Nanobody mutations against an ErfK/YbiS/YcfS/YnhG family protein

The starting design is a 115-residue nanobody set against a mostly loop-lined surface of an ErfK/YbiS/YcfS/YnhG family protein from Sediminispirochaeta smaragdinae. All structures and effects on binding here are computed, not measured.

Target: MIMSWNRREKKLVCGNRKIPCSCIVRNELNGWRPLANKPAQDEVVRSLPENIPYMPRPFPVGRWNVGRPVPRSHPYKAPYYIPTDAFQMLPRWELDDDGGYLRETEDMVRDEDYGLHCSSSNTTLGCIRITKEKDLLWMVEKINRTLDTGEKVYLEVAA

Starting nanobody: QVQLVESGGGLVQAGGSLRLSCAASGFDVEFFRFAWYRQAPGKEREWVAAISKFGTTIKYADSVKGRFTISRDNAKNTVYLQMNSLKPEDTAVYYCYVRSGDRYWGQGTQVTVSA

Predicted complex (target, then binder):
């Protein structure tokens, strides 16, 4: 099964349906947070490679594998996350000692963890936001049924 | 129904080796980051190693760097921790961890290293 989305469109094609969606990217660095006034970042950050600051960009153009949806119980991101293997190379930013934005550098970082989900926020860090929970649940069922047959699921993203 | 099942723990003499396995079900391991943690008696659970999705980034705690190797086999839907040059201070229950959205822990597997 191939899902398709043109980044200029507010609807994603999945099966015989056009699903309302958005990808309005936050204007804040990802991969790093200023130290002052940000106490909640430490545990998640410590369990994985050091954050490398970069500016988030929209879900990358390409054809990506879609993995089995996983449950989420978090009140703002429930009920599922639909993972993909999507990635893109983004410029690393240089920061000052206080975490202010100095400049893009020539160094590149691999930005990953692009997927599909519902959110109460209108913006994301590059994931595709499915506007309605009922549509997400329908997509989850469709993806699971397809994967259960041994057929692969793809997401095609066009500019 | 996400589930993680660890195996491969046991008793080993100092200088020995063990390979831990974390078999996942209900999701595909290649799409998620995994970590190993360990907990010694009377201590807090501590991070040991992590692997990014697709294996592009791997990190270790300083205490295990150069001795332990985290890896994954996507075809078997399994994550591994190869532990070499084991020391008595490596004695702990080892846990596999994934945050796929919610946080999931395995049941743990006991590793005991005798002097």
């Amino acid at each position: 099964m191939i899902m398709s989305w043109n980044r200029r469109e507010k609807k994603l094609v999945c099966g015989n349906r056009k699903i309302p969606c958005s990808c309005i990217v936050r204007n804040e660095l990802n991969g790093w947070r200023p130290l002052a006034n940000k106490p909640a970042q430490d545990e998640v950050v410590r369990s994985l490679p050091e954050n490398i600051p970069y500016m988030p960009r929209p879900f990358p153009v390409g054809r990506w594998n879609v993995g089995r949806p996983v449950p989420r119980s978090h009140p703002y991101k429930a009920p599922y996350y639909i993972p993909t293997d999507a990635f893109q190379m983004l410029p690393r930013w240089e920061l000052d000692d206080d975490g202010g934005y100095l400049r893009e550098t020539e160094d590149m970082v691999r930005d990953e963890d692009y997927g599909l989900h519902c959110s109460s926020s209108n913006t994301t860090l590059g994931c595709i936001r499915i506007t309605k929970e009922k549509d997400l649940l329908w997509m989850v069922e469709k993806i699971n049924r397809t994967l259960d047959t041994g057929e692969k699921v793809y997401l095609e993203v066009a500019a | 129904q996400v589930q993680l099942v660890e195996s491969g723990g046991g008793l080993v003499q100092a200088g020995g080796s063990l390979r831990l396995s974390c078999a996942a079900s209900g999701f595909d391991v290649e799409f998620f980051r995994f970590a190993w943690y360990r907990q010694a008696p009377g201590k807090e659970r501590e991070w040991v190693a992590a692997i990014s999705k697709f294996g592009t980034t791997i990190k270790y705690a300083d205490s295990v760097k150069g001795r332990f190797t985290i890896s994954r086999d996507n075809a078997k839907n399994t994550v591994y921790l190869q532990m070499n040059s084991l020391k008595p201070e490596d004695t702990a229950v080892y846990y596999c961890y994934v945050r796929s959205g919610d946080r999931y822990w395995g049941q743990g597997t006991q590793v005991t290293v005798s002097a």

Numbering is sequential along each chain, with no antibody scheme. In CDR1, F27, F31 and F32 rest on a target patch spanning N65–V70 and Y81–D85. Binder R33 and K53 pair with target D113, framework W47 touches target S47, and D102 in CDR3 meets target R72 and S73. Every mutation is in the nanobody, made on the best design so far.

1. In CDR1, D28 hydrogen-bonds to the target's R68 backbone, and F31 lies on target N65–G67 and P83–D85. Does D28Q+F31Y push predicted affinity up or down? Up, and both mutations carry forward. Q28 keeps the bond and Y31 covers nearly the same patch, so the contacts do not explain the gain.

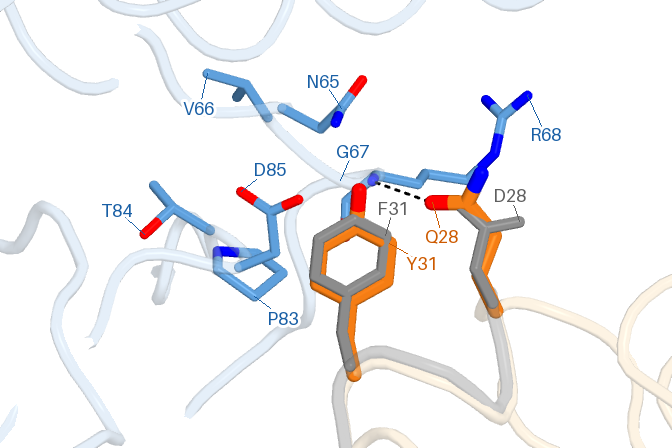
D28Q+F31Y near target G67, R68 and P83, with old side chains gray, new ones orange and target residues blue. In every panel, a dashed line is a polar contact in that particular model; only those that persist from model to model count as bonds in the text.

2. Binder Q28 bonds to target R68, while R33 and K53 form salt bridges with target D113. Does Q28D+R33Y+K53A make the modelled association less stable? Yes, it does. Y33 settles against target L48, but D28 and A53 hardly reach the target. Losing both bridges and the backbone bond is a plausible cause.

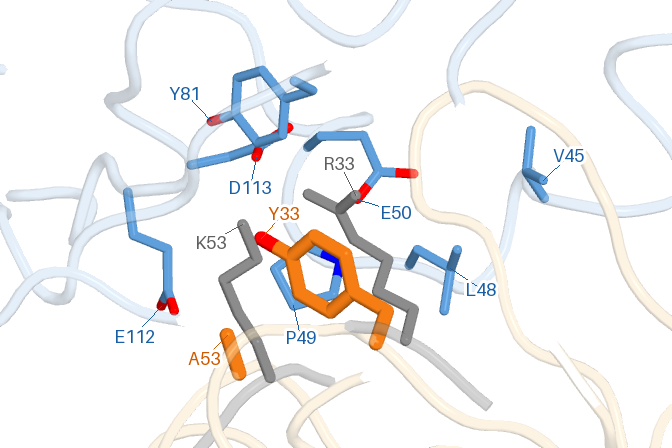
R33Y+K53A near target L48, E112 and D113.

3. F27 in CDR1 now only grazes target V70. Would F27W make predicted binding worse or better? Much worse. No reliable placement of the nanobody emerges, so crowding by the larger ring is only a guess.

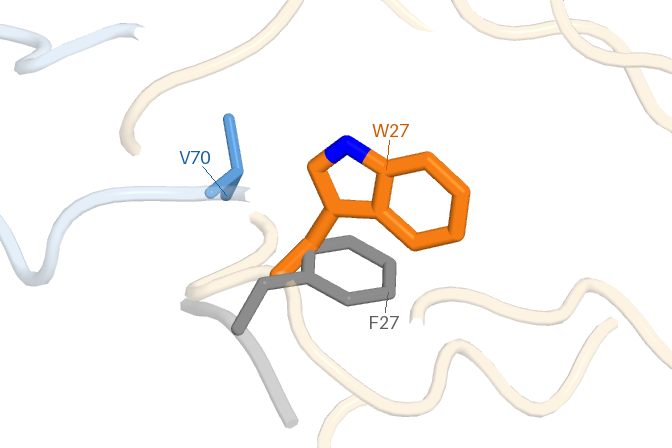
F27W beside target V70.

4. Binder R33 and K53 pair with target D113, and I51 in CDR2 brushes target L48. Which way does R33M+I51W+K53Y push computed affinity? Far down. The complex becomes too uncertain to read; the lost positive charges, the added bulk or both could be responsible.

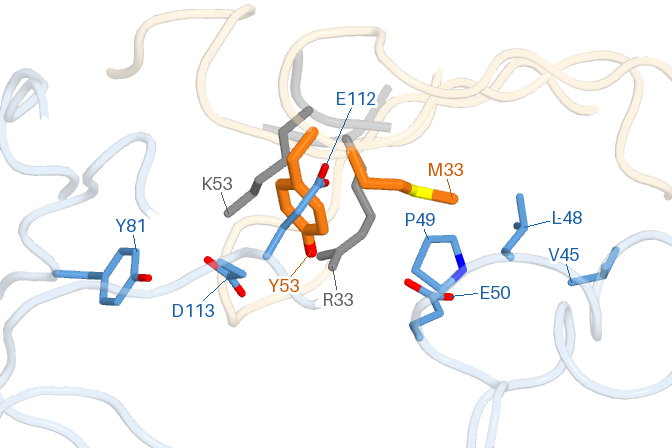
R33M+K53Y near target L48, E112 and D113.

5. Binder Y31 covers the target patch around G67, I51 skims target L48, and R103 in CDR3 pairs with target D42. Does Y31W+I51F+R103K destabilize the predicted complex? Yes. W31 stays on the patch but leaves target P83, while F51 and K103 make no lasting contact. The nanobody shifts and Q28 loses its bond, which, along with the missing salt bridge, may explain the decline.

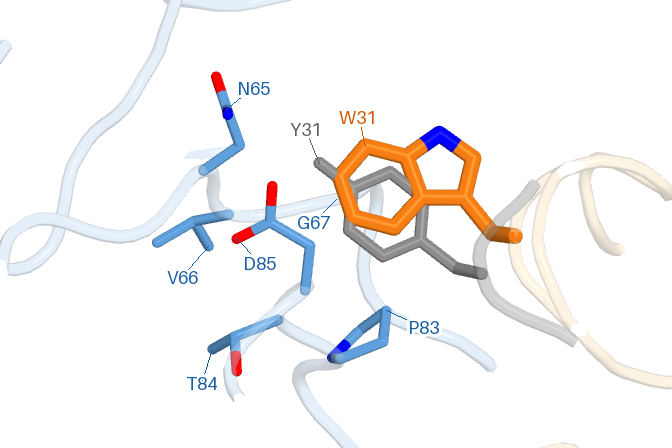
Y31W against target N65–G67 and P83–D85.

6. Binder Y31 sits on that same patch, and Y97 in CDR3 leans on target D42. Would Y31F+Y97M be expected to bind worse or better? Worse. F31 retains the patch, but M97 finds no steady partner and D102 slips off target R72. The cost may lie in the missing hydroxyl at 31 or the missing ring at 97.

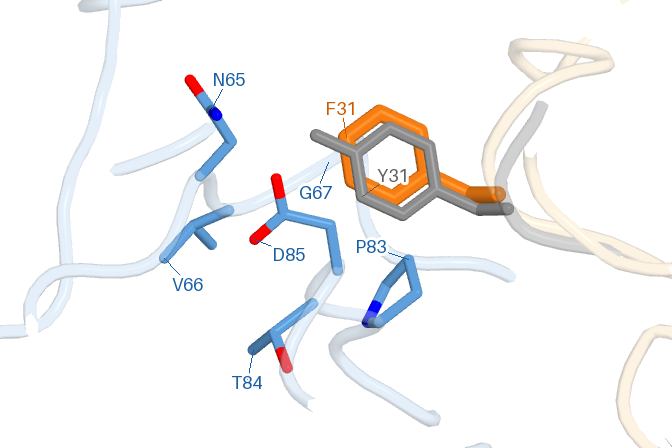
Y31F against target N65–G67 and P83–D85.

7. Binder Q28 holds the target's R68 backbone, and R33 pairs with target D113. Does Q28T+R33W raise or lower predicted affinity? It lowers it sharply, leaving no trustworthy pose. Threonine may be too short for the bond, and tryptophan cannot form a salt bridge.

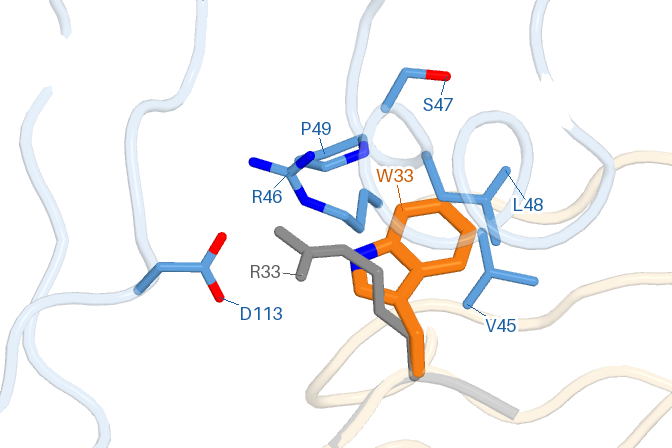
R33W, laid onto the earlier design's pose, near target V45–P49 and D113.

8. In CDR2, K53 meets target E112 and D113 and F54 rests on target D85, while G101 in CDR3 just reaches target R72. Does K53A+F54S+G101N make the modelled association less stable? No, stability is about the same, and the mutations are not kept. S54 hydrogen-bonds to target R110 and E112, the A53 backbone to E112, and N101 to target R72. These bonds may offset the lost salt bridge.

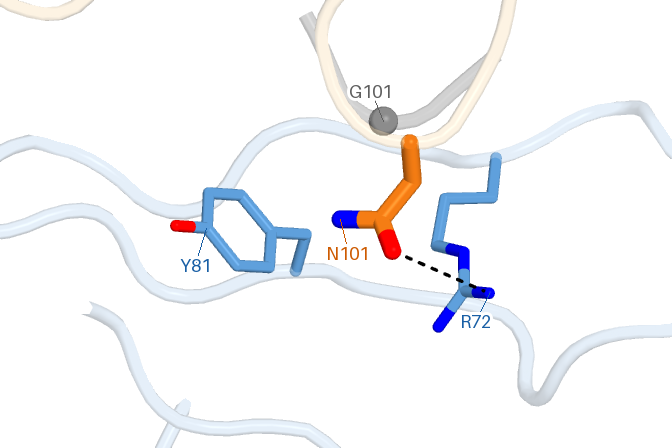
G101N near target R72 and Y81, with the old binder laid onto the new pose.

9. A50 in CDR2 touches target L48. Would A50D make the nanobody a worse or better binder in the prediction? Better, and it joins the best design so far. D50 hydrogen-bonds to the target's R46 and S47 backbone and the S47 side chain, which suggests that this loop suits a small hydrogen-bond acceptor. Binder Y37 also gains contact with target V44, and R99 with target Q41 and D42.

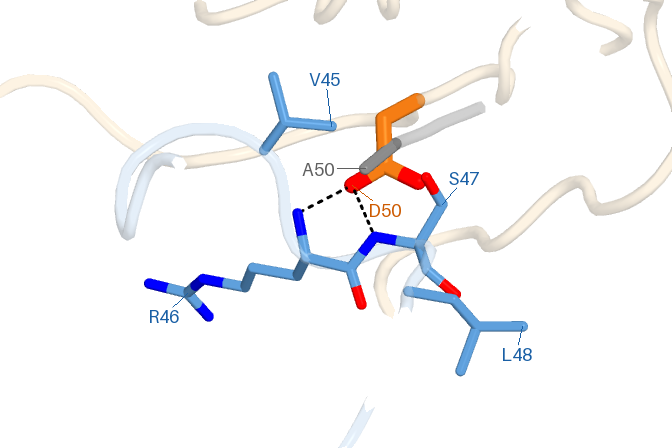
A50D beside target V45–L48.

10. Binder K53 lies against target E112 and pairs with D113. Does K53Q push computed affinity up or down? Down. Q53 bonds to the target backbone at T84 and D113, but its salt bridge is gone, as is the one from binder R33 to D113. In this setting the new bonds apparently fail to repay those losses.

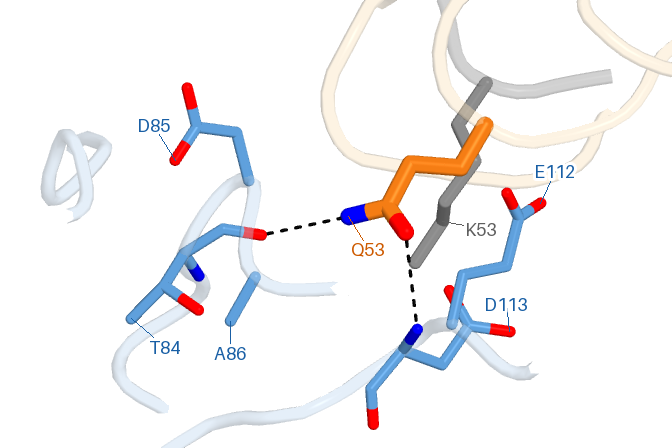
K53Q near target T84, E112 and D113.

11. Binder A35 grazes target V44 and V45, while Y97 and R99 in CDR3 grip the target loop around D42. Does A35L+Y97M+R99H loosen the predicted association? Yes, greatly. The new residues make almost no contact, the nanobody moves, and R33 loses its bridges to target E112 and D113. Giving up the hydrogen bonds to target Q41 and D42 probably contributes.

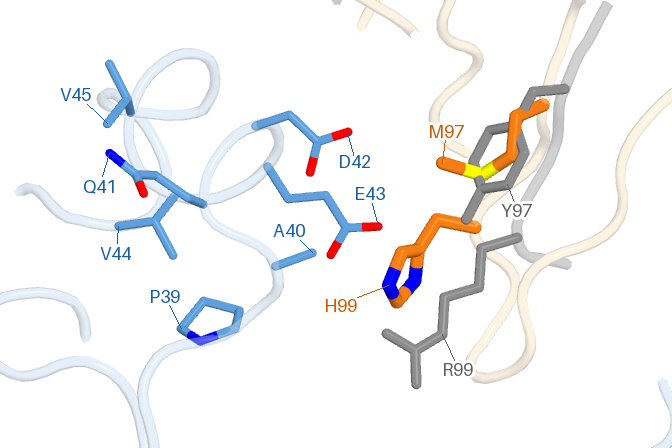
Y97M+R99H beside target P39–V45.

12. Binder R33 pairs with target E112 and D113, A35 lies close to target V44, and T56 in CDR2 brushes target R110. Would R33I+A35W+T56D worsen or improve modelled binding? Worsen it. D56 gains a salt bridge to R110, but the pose changes and neither I33 nor W35 holds the target. One new charge pair seems too little compensation.

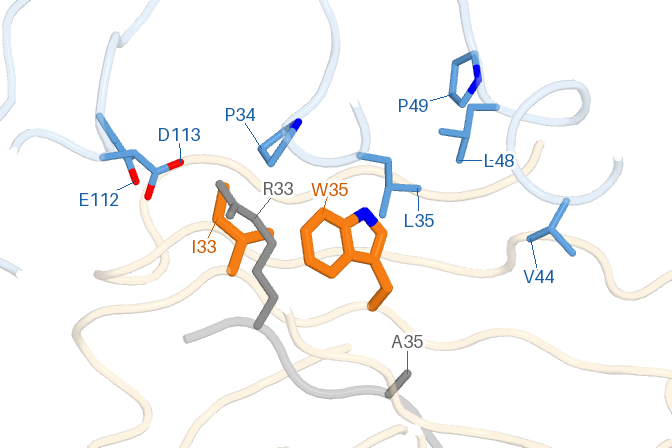
R33I+A35W near target V44, L48, E112 and D113.

13. In CDR2, K53 pairs with target D113, F54 rests on target D85, and T57 touches target S47. Does K53Q+F54S+T57Y send predicted affinity up or down? Up, and all three carry forward. Q53 bonds to the target's T84 and D113 backbone, and S54 to target R110 and E112. Y57 lies across target L48, P49 and R110, bonding to the R110 backbone. Since K53Q alone does worse, the gain probably depends on one or both of its companions.

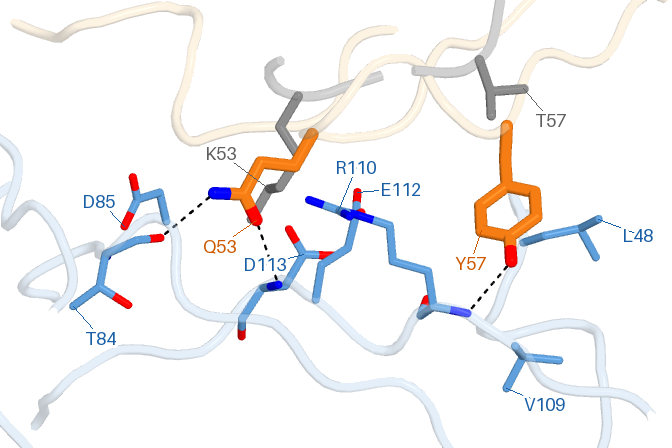
K53Q+T57Y near target L48, T84, R110 and D113.

14. Binder T56 now rests on target R110, and S100 in CDR3 on target V70. Does T56W+S100W make the computed complex less stable? Yes, by a wide margin. No dependable arrangement is found; perhaps one or both sites lack room for tryptophan.

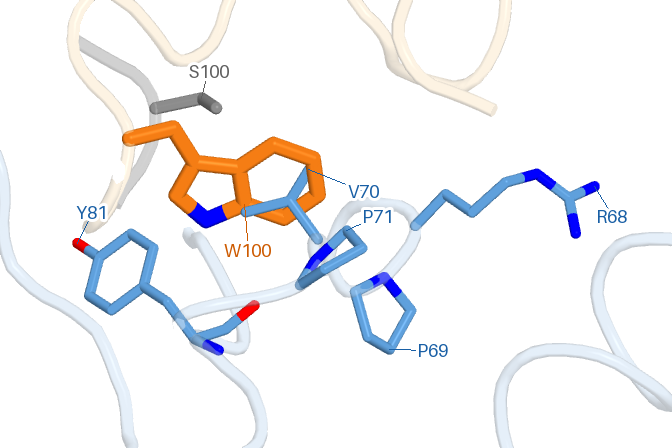
S100W, laid onto the earlier design's pose, near target R68–P71 and Y81.

15. Binder Y31 covers target V66, G67 and P83–D85, and D102 hydrogen-bonds to target S73. Would Y31R+D102N be predicted to bind worse or better? Far worse. The new contacts cannot be placed with confidence, but losing the ring at 31 or the negative charge near target R72 could be to blame.

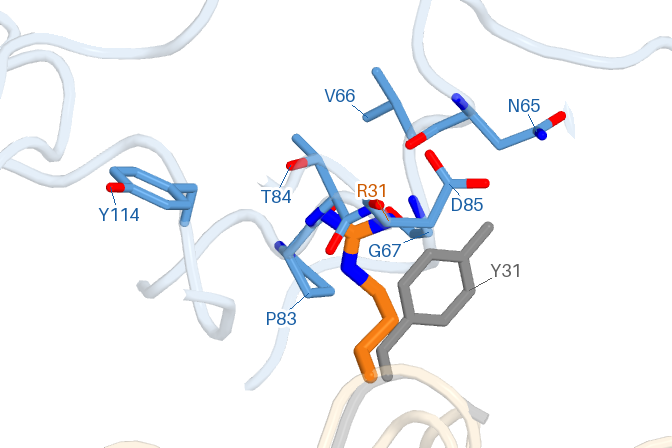
Y31R, laid onto the earlier design's pose, near target N65–G67 and P83–D85.

The best design overall comes from step 13. It carries D28Q+F31Y+A50D+K53Q+F54S+T57Y and is predicted to bind far better than the start.

Final nanobody: QVQLVESGGGLVQAGGSLRLSCAASGFQVEYFRFAWYRQAPGKEREWVADISQSGTYIKYADSVKGRFTISRDNAKNTVYLQMNSLKPEDTAVYYCYVRSGDRYWGQGTQVTVSA

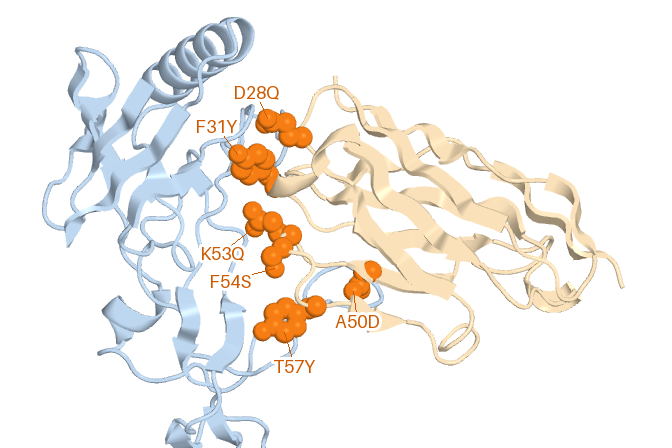
The final complex, with the target pale blue, the binder pale orange and side chains that differ from the start as orange spheres.

What does this target want from a binder? In CDR1, the predictions favor aromatic rings at 27, 31 and 32 over the target's V66–V70 and Y81–D85 patch, with Q28 reaching the R68 backbone. In CDR2 they favor aspartate at 50 beside target S47, the only gain traced to a single mutation. They also favor Q53, S54 and Y57 as a set, combining hydrogen bonds around target R110–D113 with a ring over L48 and P49. In CDR3, the favored design keeps D102 on target S73 and R103 paired with target D42.

The predictions also favor keeping Y97 and R33, although both are only ever changed alongside other residues and neither is among the final design's firm contacts. They argue against K53Q alone and against added bulk: every variant with a new tryptophan fares worse, though only F27W tests one in isolation.